The target is a putative LuxR family transcriptional regulator from Actinomycetes, perhaps only one domain of it: MSTLNPRELEVLAHLTVGKRNKAIASELGISESTVKFHVASVLQKLDVTNRGEAGAIGIRAGISPDATRVTVAHR
The starting design is an antibody Fv, heavy chain (VH) then light chain (VL): VH: QVQLVQSGAEVKKPGASVKVSCKASGYTLTDYNTGWFRQAPGQGLEWIGDINPRLGTTNYNEIFKGKATMTADTSTNTAYMELSSLRSEDTAVYYCSRIDSDNHLDYWGQGTLVTVSS VL: DIQMTQRPDSLSASVGDRVTMSCKSSQSLLNTEANINSLTWYQQKPGQPPKLLIYWGSNRASGVPDRFSGSGSGTDFTFTISSLQPEDIATYYCQNYHGGKYTFGQGTKVEIK

The two are predicted to dock like this:
Amino acid sequence: MSTLNPRELEVLAHLTVGKRNKAIASELGISESTVKFHVASVLQKLDVTNRGEAGAIGIRAGISPDATRVTVAHR
Amino acid sequence: QVQLVQSGAEVKKPGASVKVSCKASGYTLTDYNTGWFRQAPGQGLEWIGDINPRLGTTNYNEIFKGKATMTADTSTNTAYMELSSLRSEDTAVYYCSRIDSDNHLDYWGQGTLVTVSS
Amino acid sequence: DIQMTQRPDSLSASVGDRVTMSCKSSQSLLNTEANINSLTWYQQKPGQPPKLLIYWGSNRASGVPDRFSGSGSGTDFTFTISSLQPEDIATYYCQNYHGGKYTFGQGTKVEIK
Repeated sequence: MSTLNPRELEVLAHLTVGKRNKAIASELGISESTVKFHVASVLQKLDVTNRGEAGAIGIRAGISPDATRVTVAHR
Repeated sequence: QVQLVQSGAEVKKPGASVKVSCKASGYTLTDYNTGWFRQAPGQGLEWIGDINPRLGTTNYNEIFKGKATMTADTSTNTAYMELSSLRSEDTAVYYCSRIDSDNHLDYWGQGTLVTVSS
Repeated sequence: DIQMTQRPDSLSASVGDRVTMSCKSSQSLLNTEANINSLTWYQQKPGQPPKLLIYWGSNRASGVPDRFSGSGSGTDFTFTISSLQPEDIATYYCQNYHGGKYTFGQGTKVEIK
């Protein structure tokens, strides 16, 4: 299992509540293209094929938007 | 200014262990993952592993599992990597690097030469 | 696992020359949805740590001179120094990050005649 970086954890947190890429991009202040790249990285690192599975893993791990939103890294 | 300062060079005998430190300044260690790499004399770069210092989660290159142990001390803003059961083939310069949001290696420590000889 | 092969192993050129080198990966590095290649170029001068020059195949990192450039996509990438300077003596590495793993090419050593 690969290590998620802090930005990837923020993306995963939004996946746990079902946000789509446009909403995630708005929340994080980054482009949709960058969000797509981060989502792909999250799926690959968690060894899952879809964002629903990633969100389920995040929920089981106790990851949520409130717990991870303290730090915003812009790219 | 972002800087990673590593501990000094080490000379070890086969079978010993070594622990290399990597002190971060200019940023908070828990805001980034830290990667560890090595470079044998005259050779290329080899990835050892990386750590999320906030969560303590680690990811190791398979060839270093059981050999390398990465830790972080958030109170001193310092990452560590320990190598056990040293062999002459472990003689290399060991680097820490900051991993940014896109997983790029944007800042590197100065390197720590570990020499393993009988 | 992805393998990265650089050519040539070494080269020697004069100040002012255009220098090129290649990096080939065993698999495509292109994320088609994001249109991003996960390919990075580093410069390592003797006795120094690597320095990131180019990311995502062609983007220059902050403070990197314009003479350094990257191009290519998928499996074939090129790094170019448009006008070689004495301070460019170094080994240049390509690198990929995929599946949580960092993989480096073996390097191309650049020397001045």

H: marks the antibody's heavy chain and L: its light chain; residues without a prefix belong to the target. Antibody residues are counted straight along each chain, not in an antibody numbering scheme. Nobody has made or tested any of these binders: the structures are computed, and every effect on binding is a prediction.

The site combines an N-terminal stretch, Ser2 to Leu9, with a helical region around Lys36, Phe37, Gln44 and Lys45. In the starting model, the heavy chain mostly covers the first part. H:Asn33 and H:Asn52 hydrogen-bond to the backbone of Leu4, H:Asp50 hydrogen-bonds to Thr3, H:Leu55 lies against Leu9, and H:Asn103 hydrogen-bonds to Asn5, Glu8 and Lys45. The light chain covers the second: L:Asn31, L:Ala34 and L:Ile36 rest on Phe37, while L:Tyr97 and L:His98 reach Lys45 and Gln44. The site is therefore mixed, with a greasy aromatic patch, several polar groups and the positive charges of Arg7, Lys36 and Lys45.

### H:T58G

Q: What happens when the threonine at H:58, in CDR-H2, gives way to glycine?

A: The replacement gives a poorer predicted binder, so the best design so far is still the starting one. H:Thr58 sits lightly against Met1 and Thr3; H:Gly58 only grazes Ser2, and H:Leu55 loses its packing on Leu9. Glycine has no side chain to offer, which probably contributes.

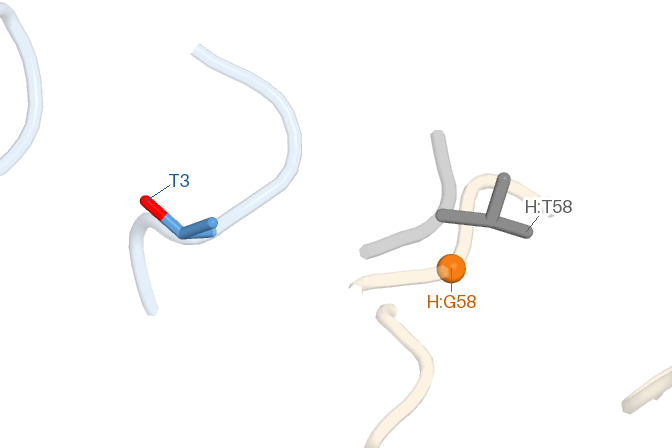
H:T58G beside Thr3, with the old side chain in gray, the new one in orange and the target in blue. These views use one predicted model apiece and draw its polar contacts as dashes; the text follows the consensus of the predictions, so the two can differ.

### H:L55A/H:D100K

Q: How does the design respond to two heavy-chain replacements together, alanine at H:55 in CDR-H2 and lysine at H:100 in CDR-H3?

A: Predicted affinity falls sharply, and neither replacement is kept. Before the change, H:Leu55 packs on Leu9 and H:Asp100 lies loosely near Asn5. Afterwards the model offers no trustworthy placement for either new residue. Lost greasy surface and a reversed charge near a basic target could both hurt, but the pair cannot be separated.

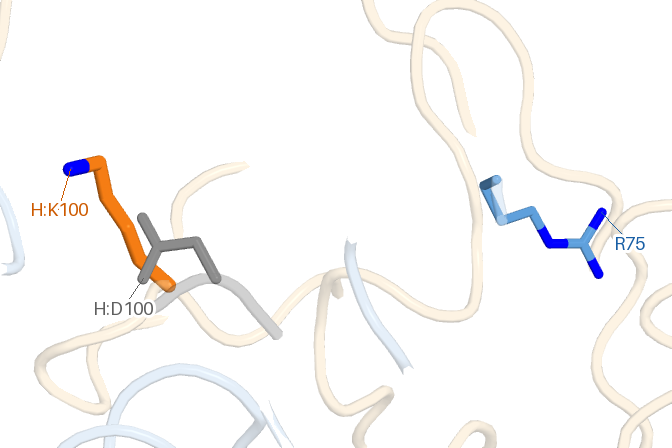
The H:D100K replacement, shown with Arg75 of the target.

### H:D50S

Q: What if H:Asp50, in CDR-H2, becomes serine?

A: This design is predicted to bind more weakly, and the aspartate stays. H:Asp50 hydrogen-bonds to Thr3, whereas H:Ser50 makes only slight contact with it. Serine is shorter and uncharged, so the loss of the acidic group is a plausible cause.

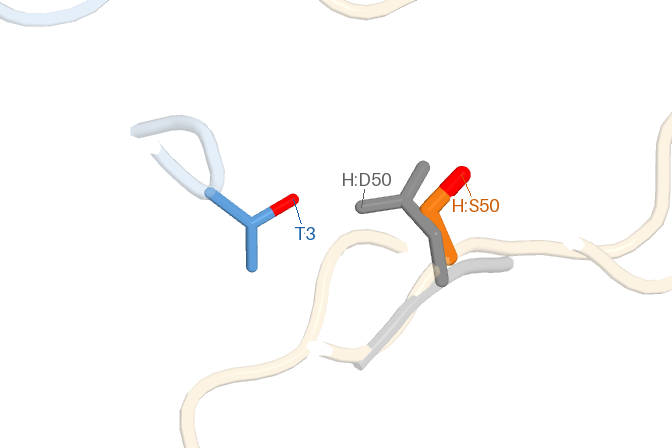
H:D50S and the neighboring Thr3.

### L:A34K

Q: Can the small L:Ala34, in CDR-L1, be exchanged for lysine?

A: The replacement is computed to be highly unfavorable, and alanine remains. L:Ala34 makes a backbone hydrogen bond to Ser33 and packs on Phe37. With lysine, the model no longer settles on a reliable arrangement here. A long, positively charged side chain is probably a poor fit for a tight spot close to Lys36.

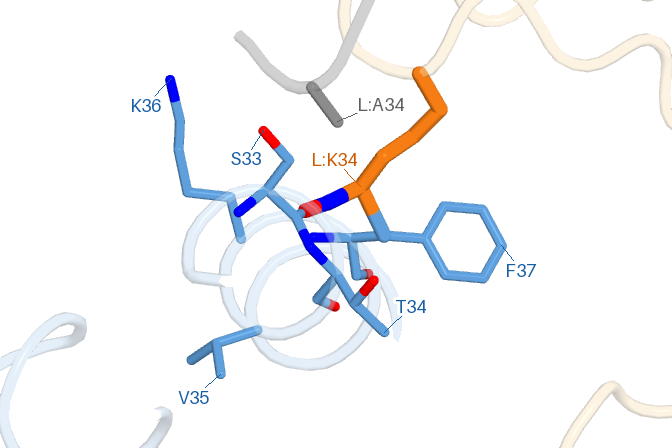
L:A34K among target residues Ser33 to Phe37.

### H:D50Q

Q: Would glutamine, longer than serine but still uncharged, serve at H:50?

A: Predicted affinity is lower than for the best design so far, which keeps H:Asp50. Like serine, H:Gln50 exchanges the hydrogen bond to Thr3 for a glancing contact. Serine and glutamine differ in size but both lack a negative charge, which suggests that the charge matters here.

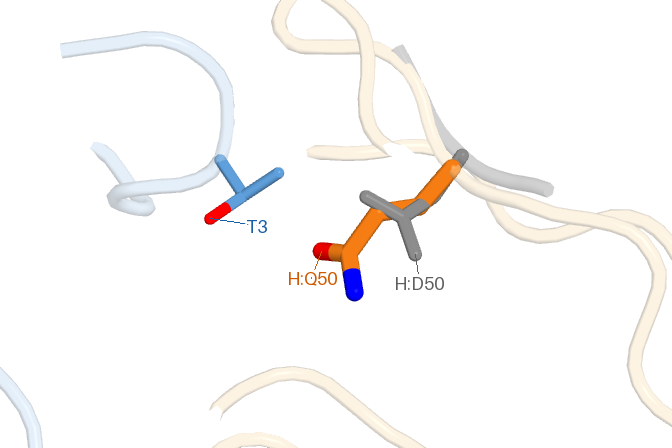
H:D50Q and the neighboring Thr3.

### H:N52D

Q: What does a switch from asparagine to aspartate do at H:52, in CDR-H2?

A: It makes a poorer predicted binder, and the asparagine is retained. The side chain of H:Asn52 hydrogen-bonds to the backbone of Leu4. H:Asp52 only skims Thr3, Leu4 and Leu9, and H:Leu55 also loses its packing on Leu9. The two side chains are nearly the same size, so the added negative charge is the likelier problem.

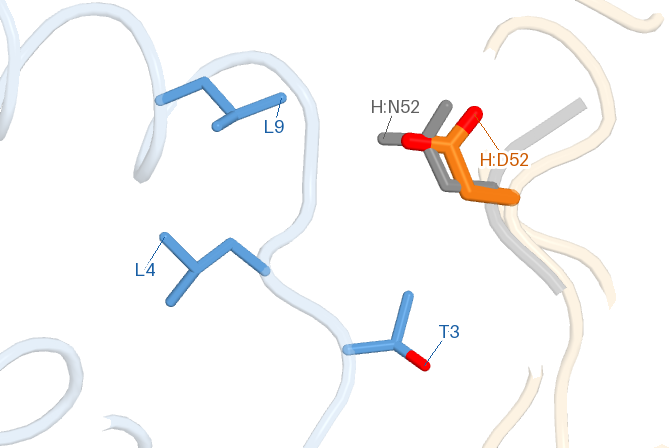
H:N52D near Thr3, Leu4 and Leu9.

### H:D31S/L:N31I

Q: What follows from one replacement in each chain, serine at H:31 in CDR-H1 and isoleucine at L:31 in CDR-L1?

A: The pair is a better predicted binder, and both replacements are carried forward. H:31 grazes Pro6 before and after. L:Ile31 packs on Phe37, as L:Asn31 did, but offers a greasier surface to that aromatic ring, which may help. Elsewhere, H:Asn103 gains a hydrogen bond to Ser41 and L:Trp56 now packs on Phe37. The credit cannot be divided between the two.

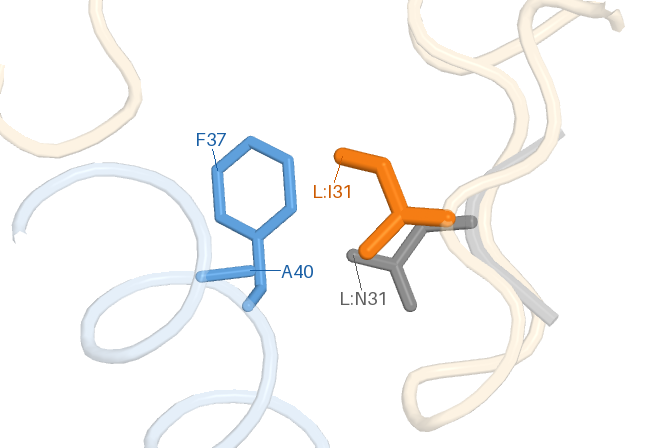
The L:N31I replacement near Phe37 and Ala40.

### H:D102S/L:I31T

Q: Now serine replaces H:Asp102, in CDR-H3, and threonine replaces the new L:Ile31. Does the balance shift?

A: Hardly: predicted affinity is about the same, and neither replacement is adopted. H:Asp102 packs on Phe37, while H:Ser102 lies more loosely near Asn5, Phe37 and His38. L:Thr31 still packs on Phe37. L:Glu33 gains packing on Lys36, but H:Asn103 loses its hydrogen bond to Ser41, so small gains and losses may cancel.

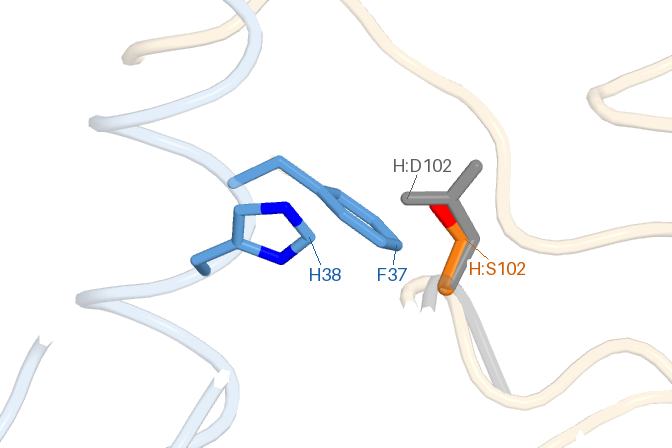
The H:D102S replacement near Phe37 and His38.

### L:S38V

Q: What can valine do at L:38, a CDR-L1 position with no steady contact to the target?

A: Predicted affinity rises, and L:Val38 joins the best design so far. The visible change is modest, since valine only brushes Phe37. A nonpolar side chain suits an aromatic neighbor better than serine does, though so light a contact may not be the whole explanation.

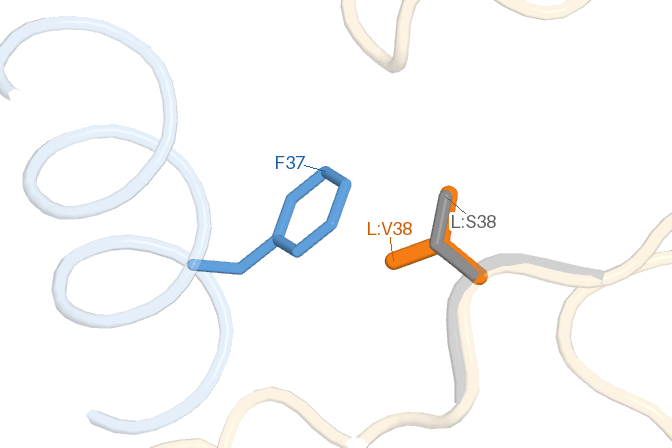
L:S38V and the nearby Phe37.

### H:D102G/L:I36V

Q: How does the design fare with glycine at H:102 and, in CDR-L1, valine at L:36?

A: It is predicted to bind more weakly, so both original residues stay. H:Gly102 keeps only a slight contact with Phe37, while L:Val36 packs on that ring as L:Ile36 did. L:His98 gains a hydrogen bond to Gln44, but H:Asn59 no longer packs on Thr3. Less side-chain bulk around Phe37 may matter, though this pair does not show which replacement is responsible.

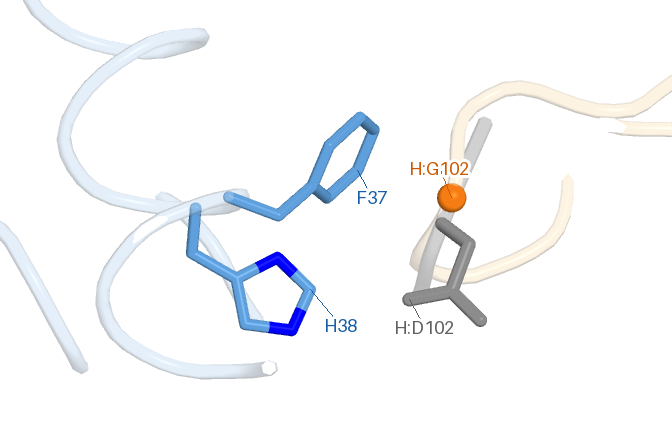
The H:D102G replacement near Phe37 and His38.

### H:D102L

Q: If H:102 lies against an aromatic ring, does leucine suit it?

A: The replacement is computed to be unfavorable, and aspartate remains. The listed contacts do not explain this, because H:Leu102 packs on Phe37 just as H:Asp102 does. One possibility is that a bulky, greasy side chain is out of place in surroundings that also include polar groups.

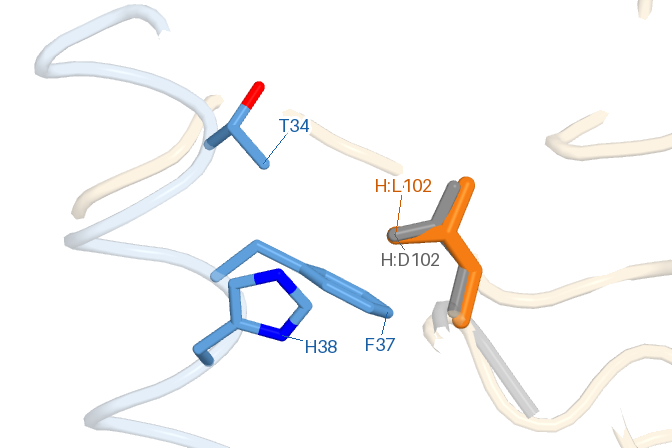
H:D102L near Thr34, Phe37 and His38.

### L:Y97E

Q: What does glutamate bring to L:97, in CDR-L3, in place of tyrosine?

A: A better predicted binder, and L:Glu97 is carried forward. The contacts alone would not suggest it: L:Tyr97 hydrogen-bonds to Lys45 and packs on it, while L:Glu97 touches it only lightly. Attraction between opposite charges could compensate. H:Asn59 also trades its packing on Thr3 for a backbone hydrogen bond to the same residue.

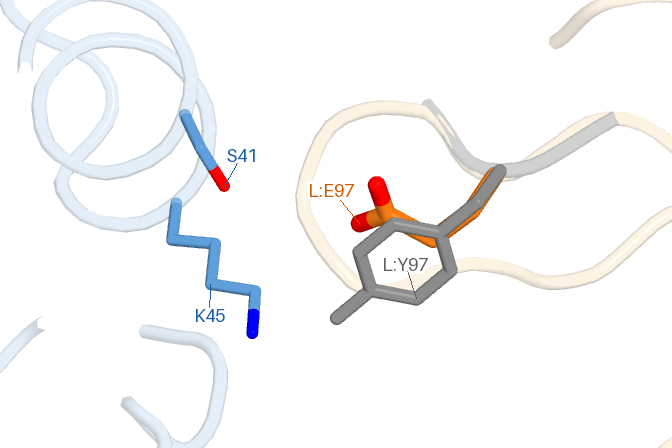
L:Y97E near Ser41 and Lys45.

### L:A34R

Q: Does arginine at L:34 fare any differently from lysine?

A: No, this design too is predicted to bind far more weakly, and alanine stays. L:Ala34 now packs on Lys36 and Phe37. L:Arg34 hydrogen-bonds to Ser33 and keeps its packing on Phe37, and H:Leu55 regains Leu9, yet these contacts do not rescue it. As with lysine, bulk and positive charge near Lys36 are the likely trouble.

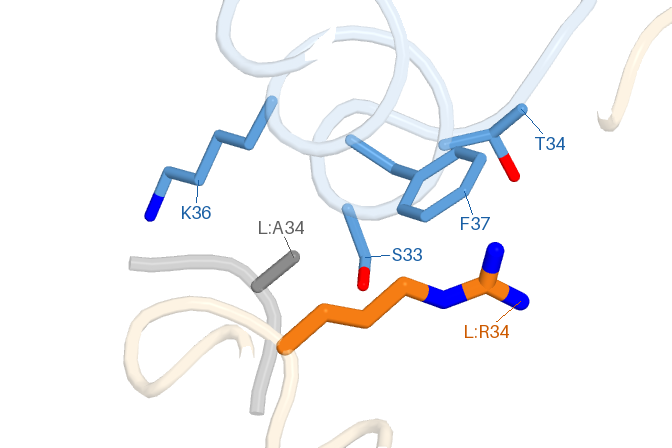
L:A34R near Ser33, Thr34, Lys36 and Phe37.

### H:D102G

Q: What does glycine do at H:102 when it is the only replacement?

A: Predicted affinity is essentially unchanged, and aspartate is kept. Packing on Phe37 weakens to a light touch on Asn5 and Phe37. The aspartate side chain therefore seems to contribute little overall. That casts some suspicion on L:I36V in the earlier pair, although the two tests start from different designs.

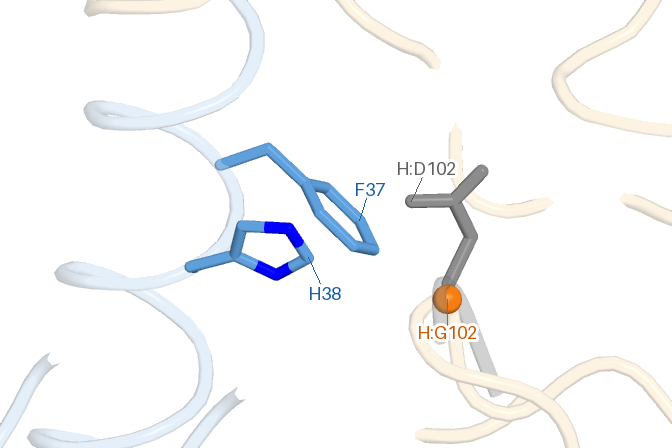
H:D102G, made alone, near Phe37 and His38.

### H:D50E/L:E33I

Q: What if H:Asp50 becomes the longer glutamate while L:Glu33, in CDR-L1, becomes isoleucine?

A: The design is predicted to bind about as tightly as before, and neither replacement is taken up. H:Asp50 now only grazes Thr3; H:Glu50 grazes Thr3 and Lys45. L:33 packs on Lys36 with either residue. Glutamate preserves the negative charge at H:50, which may be why little changes, but an offsetting effect at L:33 cannot be excluded.

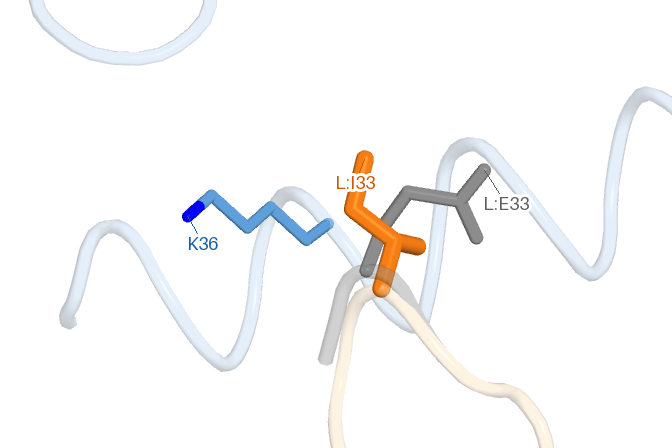
The L:E33I replacement beside Lys36.

### L:G100E

Q: Glutamate is in place at L:97. Can L:Gly100, also in CDR-L3, become glutamate too?

A: Predicted affinity drops steeply, and glycine remains. L:Gly100 lies lightly against Ser2 and Lys45; with glutamate, the model finds no dependable arrangement. A side chain where there was none probably crowds the interface, and any attraction to Lys45 does not make up for it.

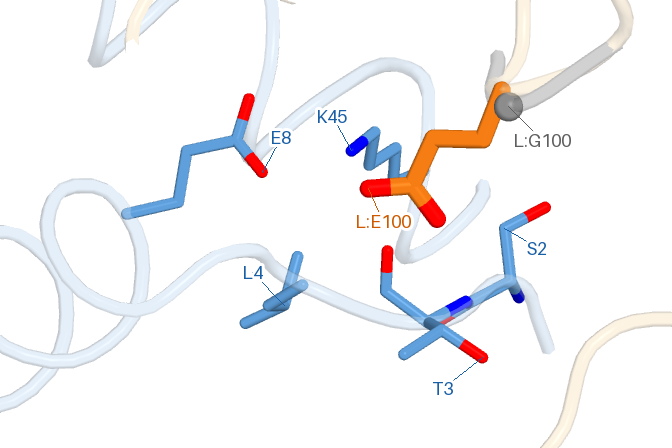
L:G100E laid onto the earlier design's pose, near Ser2, Thr3, Leu4, Glu8 and Lys45.

### H:D102N

Q: Does H:102 need its charge, or will the similarly sized asparagine do?

A: Asparagine does about equally well in the predictions, so there is no gain to carry forward. H:Asn102 packs on Phe37 just as H:Asp102 does. The negative charge itself appears to matter little here.

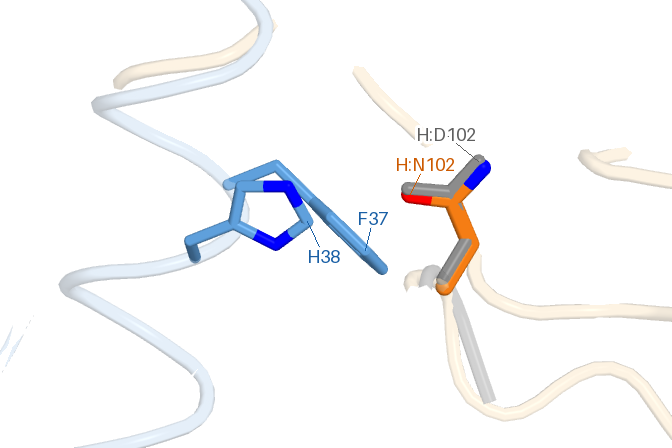
H:D102N near Phe37 and His38.

### H:N52S/H:S101E

Q: What happens with serine at H:52 and glutamate at H:101, in CDR-H3?

A: Predicted affinity barely moves, and the best design so far stands. H:Ser52 gives up the hydrogen bond to the backbone of Leu4 but packs on Thr3. H:Glu101 keeps both the backbone hydrogen bond to Asn5 and the packing on Arg7. H:Asn59 packs on Thr3 again but loses its backbone hydrogen bond there. A neutral residue at H:52 seems tolerable, unless H:Glu101 masks a cost.

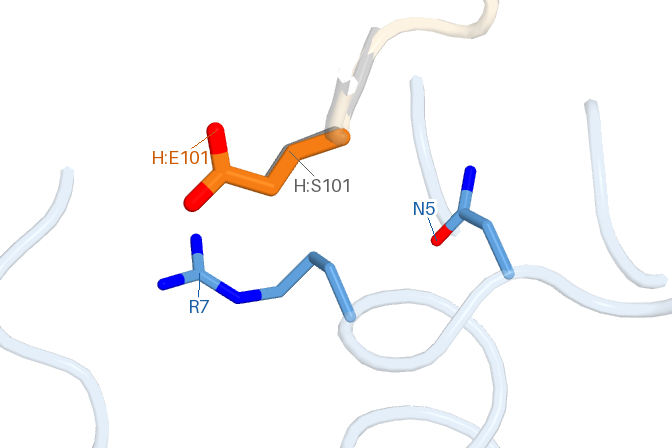
The H:S101E replacement near Asn5 and Arg7.

### The best design overall

The best design overall carries H:D31S, L:N31I, L:S38V and L:Y97E, and is a far better predicted binder than the starting one: VH: QVQLVQSGAEVKKPGASVKVSCKASGYTLTSYNTGWFRQAPGQGLEWIGDINPRLGTTNYNEIFKGKATMTADTSTNTAYMELSSLRSEDTAVYYCSRIDSDNHLDYWGQGTLVTVSS VL: DIQMTQRPDSLSASVGDRVTMSCKSSQSLLITEANINVLTWYQQKPGQPPKLLIYWGSNRASGVPDRFSGSGSGTDFTFTISSLQPEDIATYYCQNEHGGKYTFGQGTKVEIK

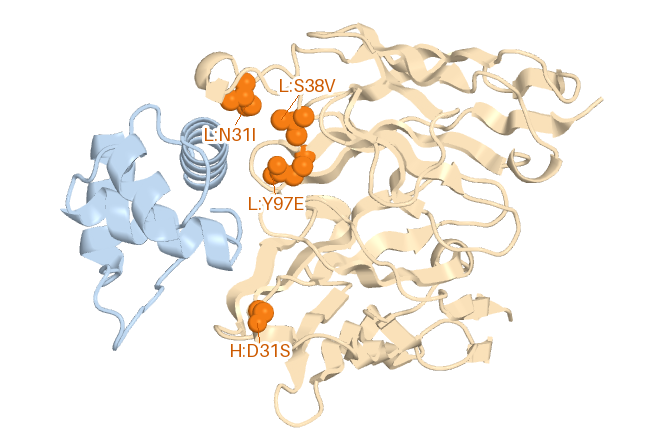
The whole final complex, with the target in pale blue, the antibody in pale orange and the replaced side chains as orange spheres.

### What this target wants from a binder

Around Phe37, the predictions favor greasy light-chain residues: isoleucine at L:31, though it arrived with H:D31S, and valine at L:38. Isoleucine at L:36 looks worth keeping, since valine there was tried only in a poorer pair. L:34 should stay small, and lysine and arginine are to be avoided. L:100 should stay glycine.

Near Lys45, glutamate is favored at L:97. That is no license to add acids everywhere, as L:100 and H:52 show.

Along the N-terminal stretch, H:50 favors an acid over serine or glutamine. H:52 favors a neutral polar residue: asparagine is the safer choice, and serine is tolerated alongside H:S101E. Threonine is preferred to glycine at H:58. Leucine at H:55 is sensible against Leu9, but alanine was tried only together with H:D100K. H:102 accepts aspartate, asparagine or glycine, and serine in a pair, but not leucine.

H:Asn33, H:Asn59 and H:Asn103 make polar contacts in the final model and were never varied, so keeping them is prudent rather than proven.